# Designing an antibody Fv against a FixJ family response regulator

The target is a FixJ family two-component response regulator, or possibly one domain of it: MTENSTGDVLALIPYDMQRSMRYLVNAVVGVLTICDNADDFAQHSRQKIYAVALIPASLPTQEWWTLWGLLSTMEPQPSILVYTLSSDFPMWSAVLEAGGFDVLVAPFTEVNLRTAVESATNYFYQRLTY

The starting Fv has a heavy chain (HC) and a light chain (LC), each numbered sequentially: VH: QVQLQQSGTELKKPGASVKISCKATGYIFIMFHIEWIKQRPGHGLEWIGEIYPYNGYTNYNENFKGKATFTANTSSNTVYMQLSSLTSEDSAVYYCARKTGRYVLKYWGQGTLVTVSA VL: DIVMTQSQKFMSTSVGDRVSVTCKASQNIYKYLAWYQEKPGQSPKTLIYSASTRDSGVPDRFTGSASGTDFTLTITNVQSEDLAEYFCQQTLSRRLTFGGGTKLEIK

The two are predicted to dock like this:
């Protein structure tokens, strides 16, 4: 029996990276879990089903690959949103090709975050099978 | 430029096993799953399963559990599929493939013909 | 599993004709459908993804369409090099499933 969690977002927002991002995500997401480090993110990811995973592009290399592997192998897989401060994020096309839902580039607004999270949520529920 | 190069044709007897390799170049090997696809004449394409090379996580089609086993060698950018206890029903062309966003199989290996006969 | 059905296993046509290959999904898959072309002696090649978007380098004479769970690959002005087997694949679920294929002969 599969248990579903409607519209839940799991976000990794390291404390020292983007305080404004924490504000914006809280403003647009109704059911939200925010983690400030990769280990906490991984722990939460195993405890319930999330529709959307929001992770930063600028993690240390080993943490990035560990989280990508975790998210890419989940059942059901959340829609993966990667966010970055840099418009020249070199892995943009690789993220999308590897199954990331979208890459979000600063500056972040309530509108672009809401649109991305809603689209990602919709895609997750479209992928759920009975 | 993404390229998947598979090992060559295999002729095997029933009961044997075979190991097919798929060497990947032109992309970040550990970032992508590799899919394995079976093609028999008249049976179309069947998804066997996938492997995530970074950590070796595998996901098998239920119909191939116990038949197929995937492994990866990240130092050589190569994934392997072993087929065990071969029967004539395992005679097929086997492809490795890498999907692009939302599960489209953009990049295919050239295929490996496995023939199982007494 | 999402079952993809291509009821036409074989089709025959002539150069210059219009032909339609059909594919039906066992459930709603929205627009998440790809078409592949496998020419003799070659590995499959992506033609269409997202039901109607042509992959890079695919001629305009290949078009994809959808109505509910019915999907159609239409080839207009058929050319001799279109001799191939055509497969649909749902791209909604990570447990990939394919149609049984349609072999197109060109006379």
């Amino acid at each position: 029996m599969t248990e579903n969690s409607t519209g839940d977002v799991l976000a990794l927002i390291p404390y020292d990276m983007q305080r404004s991002m924490r504000y914006l995500v809280n403003a647009v997401v109704g059911v939200l879990t925010i983690c400030d480090n990769a280990d906490d993110f991984a722990q939460h990811s195993r405890q319930k089903i999330y529709a959307v995973a929001l992770i930063p592009a600028s993690l240390p290399t080993q943490e990035w690959w560990t989280l990508w592997g975790l998210l890419s192998t989940m059942e059901p897989q959340p829609s993966i949103l990667v966010y970055t401060l840099s418009s020249d994020f070199p892995m943009w096309s690789a993220v999308l090709e590897a199954g990331g839902f979208d890459v979000l580039v600063a500056p972040f607004t309530e509108v672009n975050l809401r649109t991305a999270v809603e689209s990602a949520t919709n895609y997750f529920y479209q992928r759920l099978t009975y | 430029q993404v390229q998947l190069q598979q090992s060559g044709t295999e002729l095997k007897k029933p009961g044997a096993s075979v190991k097919i390799s798929c060497k990947a170049t032109g992309y970040i090997f550990i970032m992508f799953h590799i899919e394995w696809i079976k093609q028999r004449p008249g049976h179309g394409l069947e998804w066997i399963g996938e492997i995530y090379p970074y950590n070796g996580y595998t996901n098998y089609n239920e119909n191939f559990k116990g038949k197929a086993t995937f492994t990866a060698n990240t130092s050589s950018n190569t994934v392997y599929m072993q087929l065990s206890s071969l029967t004539s029903e395992d005679s097929a062309v086997y492809y490795c493939a890498r999907k692009t966003g939302r599960y489209v199989l953009k990049y295919w290996g050239q295929g490996t013909l496995v023939t199982v006969s007494a | 599993d999402i079952v993809m059905t291509q009821s036409q296993k074989f089709m025959s046509t002539s150069v210059g004709d219009r032909v339609s290959v059909t594919c039906k999904a066992s459930q709603n898959i929205y627009k998440y459908l790809a078409w592949y072309q496998e020419k003799p002696g070659q590995s499959p090649k992506t033609l269409i993804y997202s039901a109607s978007t042509r992959d890079s380098g695919v001629p305009d004479r290949f078009t994809g369409s959808a109505s509910g769970t019915d999907f159609t690959l239409t080839i207009t002005n058929v050319q001799s090099e279109d001799l191939a087997e055509y497969f649909c694949q749902q791209t909604l679920s990570r447990r990939l499933t394919f149609g049984g294929g349609t072999k197109l002969e060109i006379k």

HC binds the target helices bearing W65 to T73 and A94 to A98, while LC reaches E75 and Y123 to R127. Unprefixed residues in contact descriptions are the target's. Every structure and outcome here comes from computation, and none is measured. Each round mutates the template, the best design so far.

## Round 1

Q: HC Y54 lies against W65 and hydrogen-bonds to Q62, while HC G101 bonds backbone to backbone with E97. What do HC Y54W and G101Y do?

A: Predicted affinity falls sharply, and the complex cannot be placed reliably. Either larger side chain may crowd the interface.

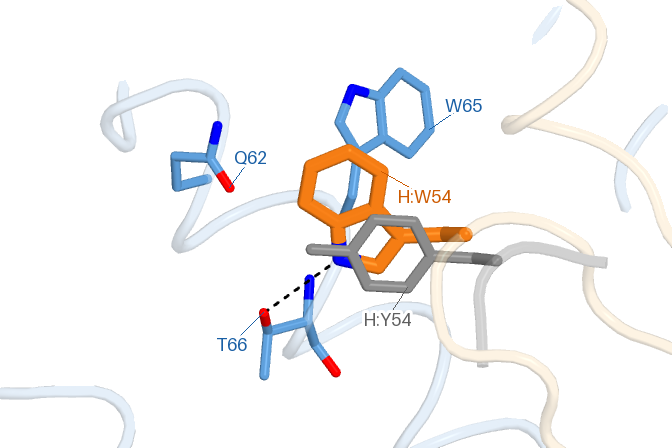
HC Y54W near target Q62, W65 and T66, with the old side chain gray, the new one orange and target residues blue. Throughout, dashed lines are the polar contacts of just the one model drawn; the description keeps to bonds found in a majority of the models.

## Round 2

Q: HC R98 forms a salt bridge with E97, and HC R102 rests on Y123. How do HC R98D and R102V fare?

A: They are predicted to weaken binding. The valine touches F101 and Y123, but the salt bridge and HC G101's bond to E97 disappear. Aspartate probably suits this acidic neighbor poorly.

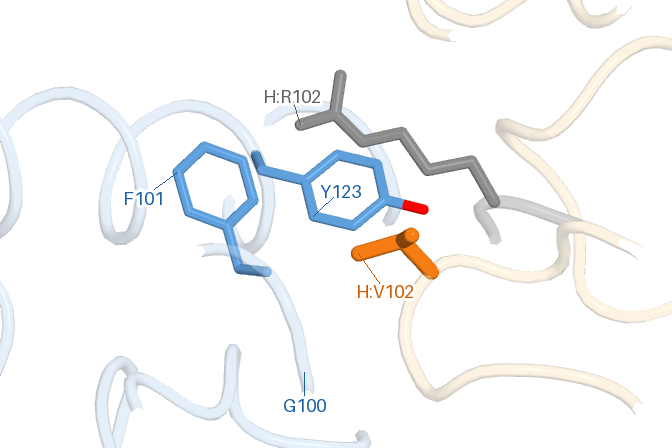
HC R102V beside target F101 and Y123.

## Round 3

Q: HC R102 and LC Y32 contact Y123, and LC Y30 and Y32 meet Q126. What follows from HC R102F with LC Y30D and Y32R?

A: The set is expected to hurt. The phenylalanine reaches Y123 and R127, but the aspartate loses contact and the arginine only grazes Q126. Losing the LC rings may outweigh the gain.

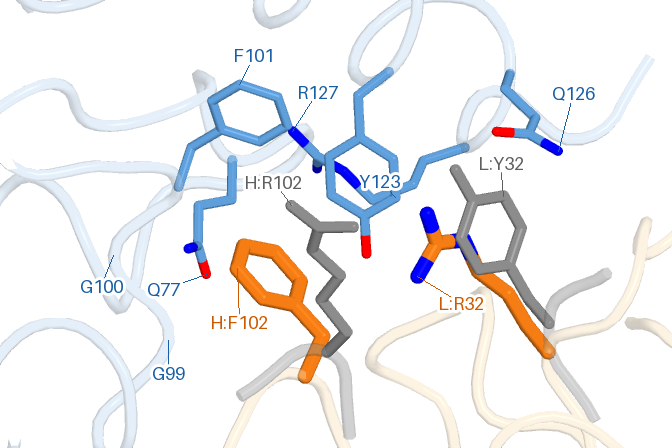
HC R102F and LC Y32R around target Y123, Q126 and R127.

## Round 4

Q: HC Y103 skims Q77, Y123 and R127, while LC L92 leans on Q126 and R127. What about HC Y103Q and LC L92G?

A: The pair is predicted to be tolerated, with no clear gain, so the template stays. Both positions lose contact, perhaps offset by LC I2, Q27 and I29 engaging T129 and Y130.

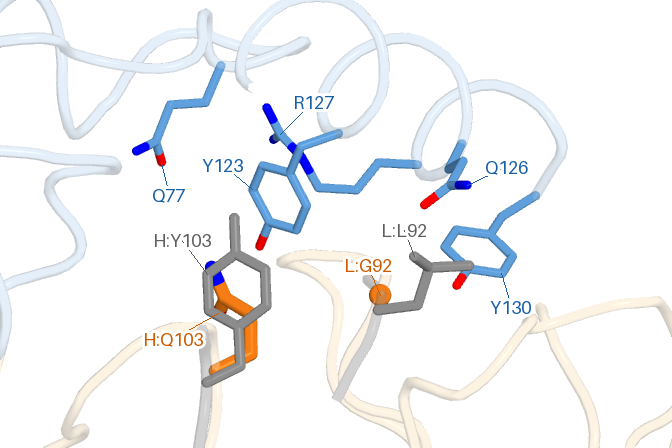
LC L92G and HC Y103Q near target Q77, R127 and Y130.

## Round 5

Q: HC Y57 touches T73, and HC T100 touches E97. Where do HC Y57N and T100Y lead?

A: Predicted affinity falls. Both new residues keep those partners, and although HC Y52 leaves T73, the contacts offer no clear explanation.

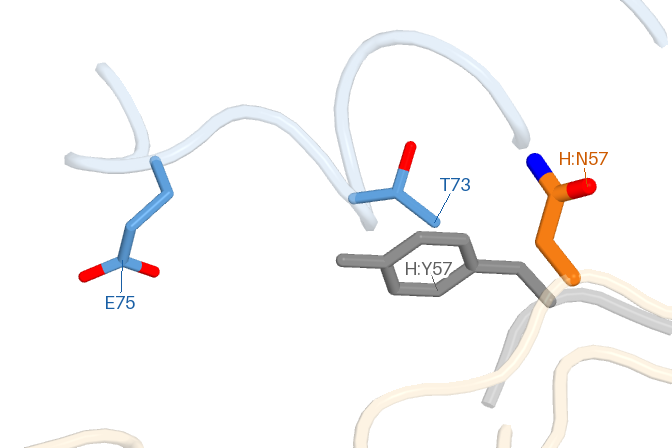
HC Y57N near target T73 and E75.

## Round 6

Q: HC H33 hydrogen-bonds to the S72 backbone, and LC L92 contacts Q126 and R127. What comes of HC H33Y and LC L92D?

A: They are predicted to be damaging. The tyrosine bonds to the G69 backbone, but the aspartate finds no partner. The Fv shifts, bringing HC R102 near the like-charged R127, which may add to the cost.

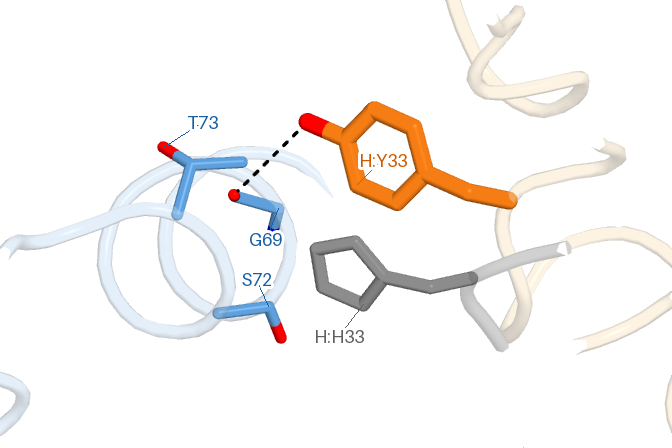
HC H33Y beside target G69, S72 and T73.

## Round 7

Q: HC Y52 bonds to the G69 backbone and shares T73 with HC Y57, while HC Y103 makes only glancing contacts. How do HC Y52W, Y57G and Y103H perform?

A: They are predicted to weaken binding greatly, leaving no dependable model of the complex. Tryptophan may be too large this close to the helix, though no mutation is isolated.

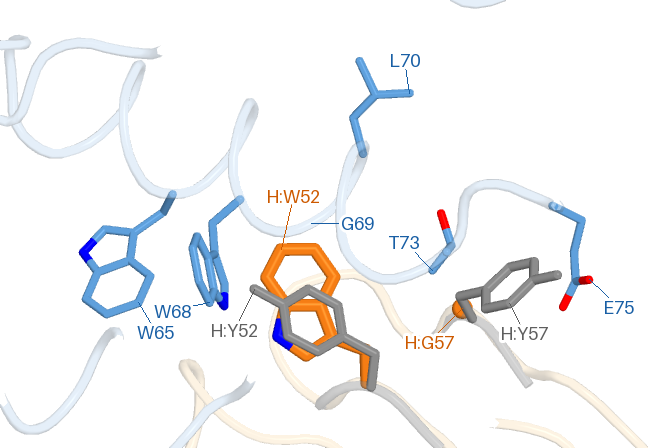
HC Y52W and Y57G near target G69, T73 and E75.

## Round 8

Q: HC H33 sits on S72, and HC R102 on Y123. What happens with HC H33W and R102Y?

A: Predicted affinity rises, and both mutations enter the template. In a shifted pose, the tryptophan covers T73 and bonds to the G69 backbone. The tyrosine contacts Y123 and R127, and its backbone bonds to Q77. Broader aromatic contact and less positive charge near R127 may help, although similar changes appear in losing rounds 3 and 6.

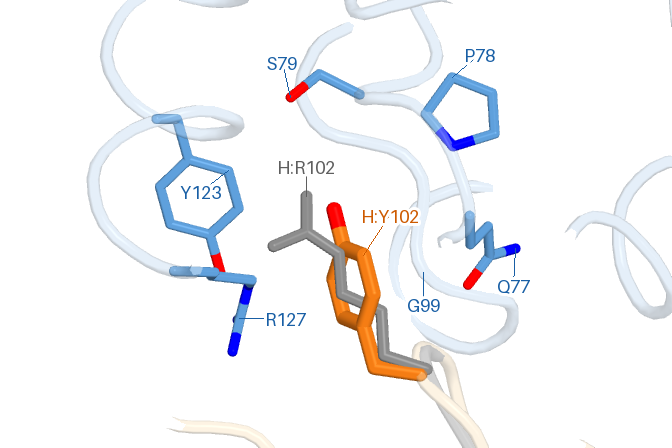
HC R102Y near target Q77, Y123 and R127, with the old binder laid onto the new pose.

## Round 9

Q: HC Y52 now bonds to the W65 and G69 backbones, HC T100 bonds to the E97 backbone, and HC V104 has no lasting contact. What do HC Y52F, T100N and V104G bring?

A: The trio is predicted to be advantageous and is carried forward. The phenylalanine lies along G69, S72 and T73, the asparagine brushes E97, and the glycine stays clear. As the Fv shifts, HC M31 regains W68's hydrogen bond and contact with V95 and A98, plausibly repaying the bonds lost.

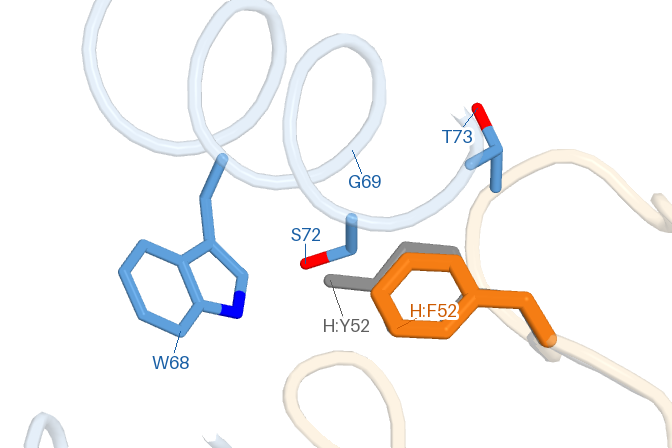
HC Y52F against target W68, G69, S72 and T73, with the old binder laid onto the new pose.

## Round 10

Q: HC Y57 touches T73, HC N100 brushes E97, and HC G101 bonds to its backbone. How do HC Y57F, N100I and G101D fare?

A: They are expected to hurt. Those contacts survive, and the aspartate adds G99 and a hydrogen bond to Y123. Placing an acid near E97 may cost more than that bond returns.

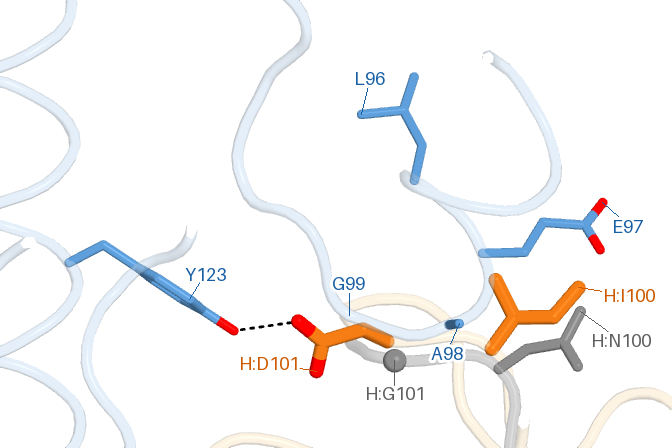
HC G101D and N100I near target E97, G99 and Y123.

## Round 11

Q: HC N55 grazes G69 and T73, HC Y103 grazes L96, and LC Y30 rests on Q126. What about HC N55Q and Y103L with LC Y30L?

A: Predicted affinity falls steeply. The glutamine bonds to the G69 backbone, HC L103 touches nothing steadily, and LC L30 keeps Q126. LC Y32 loses its bond to Q126, but that hardly explains so large a drop.

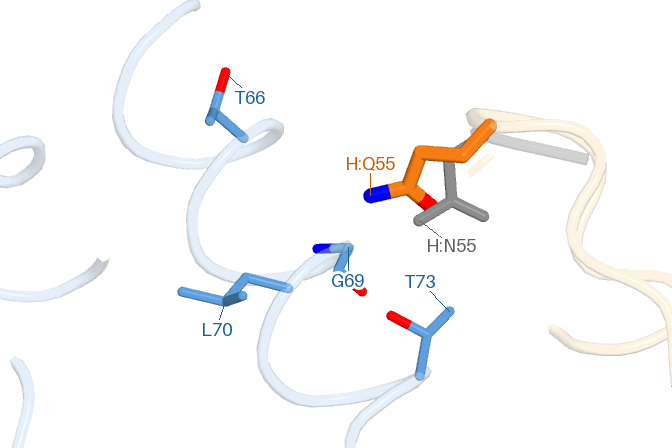
HC N55Q near target T66, G69 and T73.

## Round 12

Q: HC Y103 skims L96, LC Y30 meets Q126, and LC Y32 contacts Y123 and bonds to Q126. What do HC Y103R with LC Y30L and Y32W do?

A: They are predicted to weaken binding. The arginine finds no partner, and both LC replacements keep their contacts, leaving the cause unclear.

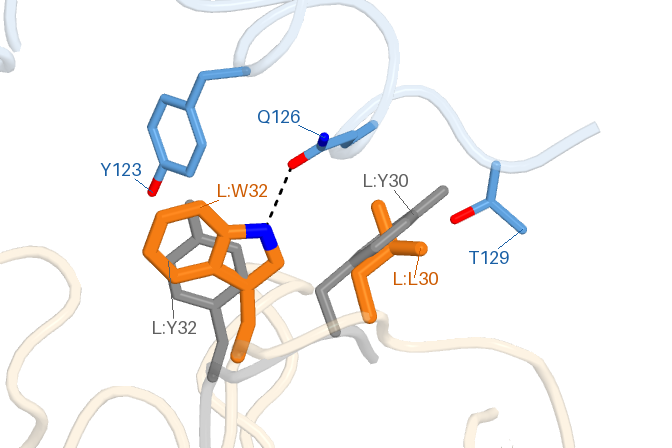
LC Y32W and Y30L beside target Y123, Q126 and T129.

## Round 13

Q: HC Y54 lies on W65 and bonds to T66, LC L92 contacts Q126 and R127, and LC S93 has no steady partner. What follows from HC Y54N with LC L92I and S93T?

A: They are expected to help, and all join the template. The asparagine bonds to the W65 backbone, the isoleucine keeps R127, and the threonine brushes Y130. HC F52 gains W68 and HC N55 bonds to the G69 backbone, suggesting that a smaller residue lets this loop settle against the helix.

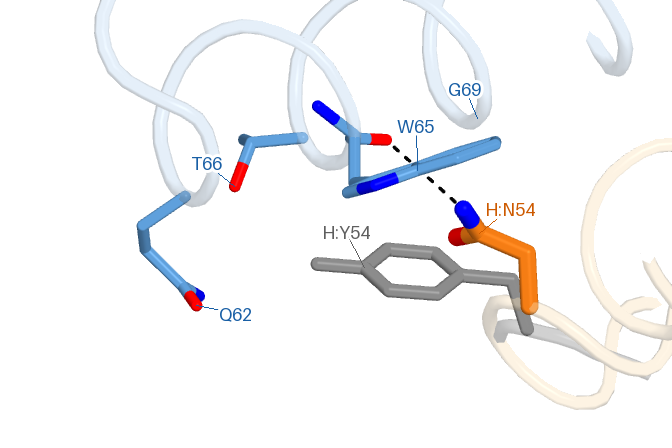
HC Y54N near target W65, T66 and G69.

## Round 14

Q: LC N28's backbone bonds to Y130, while LC R94 bonds to the S72 and M74 backbones and pairs with E75. How do LC N28V and R94L perform?

A: They are predicted to be severely damaging, and no trustworthy binding mode emerges. Leucine cannot reproduce arginine's polar bonds, the likelier cause.

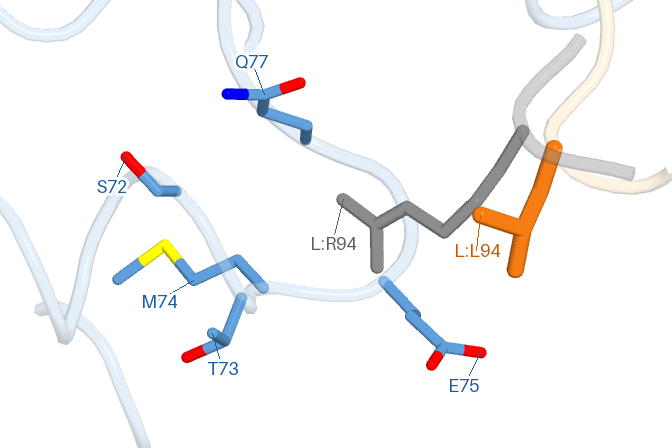
LC R94L near target S72, M74 and E75, with the variant laid onto the earlier design's pose.

## Round 15

Q: HC F52 spans W68, G69, S72 and T73, while LC Y32 holds Y123 and Q126. Where do HC F52I and LC Y32S lead?

A: Predicted affinity falls. The isoleucine only grazes S72 and T73, and the serine loses contact. Both are probably too short to replace the rings.

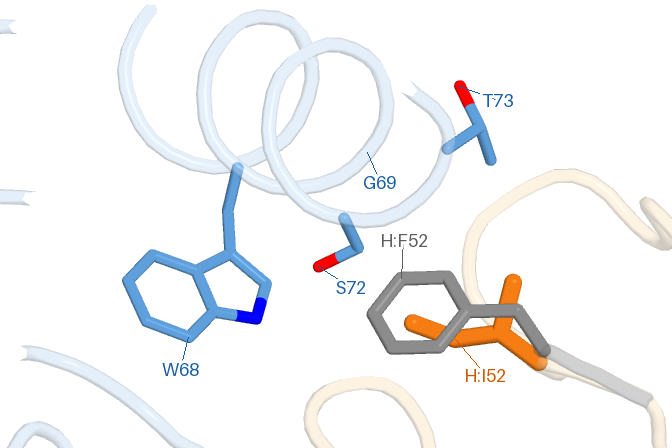
HC F52I near target W68, G69, S72 and T73.

## What this target wants

The best design comes from round 13 and is predicted to bind far better than the start: VH: QVQLQQSGTELKKPGASVKISCKATGYIFIMFWIEWIKQRPGHGLEWIGEIFPNNGYTNYNENFKGKATFTANTSSNTVYMQLSSLTSEDSAVYYCARKNGYYGLKYWGQGTLVTVSA VL: DIVMTQSQKFMSTSVGDRVSVTCKASQNIYKYLAWYQEKPGQSPKTLIYSASTRDSGVPDRFTGSASGTDFTLTITNVQSEDLAEYFCQQTITRRLTFGGGTKLEIK

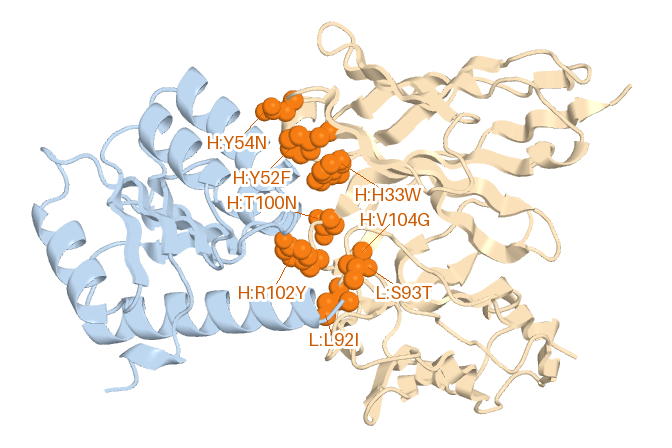
The whole final complex, with the target pale blue, the binder pale orange and side chains that differ from the start as orange spheres.

Mutations always come in groups here, so preferences at single positions are inferences. The predictions favor designs that keep hydrophobic HC I28, I30 and M31 against W65, with the methionine also reaching W68 and M91 to A98. Along the W65 to T73 helix, they favor aromatic HC W33, F52 and Y57 beside small, polar HC N54 and N55, which bond to the target's backbone.

The acidic E97 and E75 appear to want arginines, HC R98 and LC R94, with HC G101 bonding to the E97 backbone. The Y123 to R127 stretch suits tyrosines at HC 102, LC 30 and LC 32, plus an aliphatic residue at LC 92.

The predictions argue against removing either arginine, adding acids near E97, placing tryptophan at HC 52 or 54, enlarging HC G101, or replacing the LC tyrosines.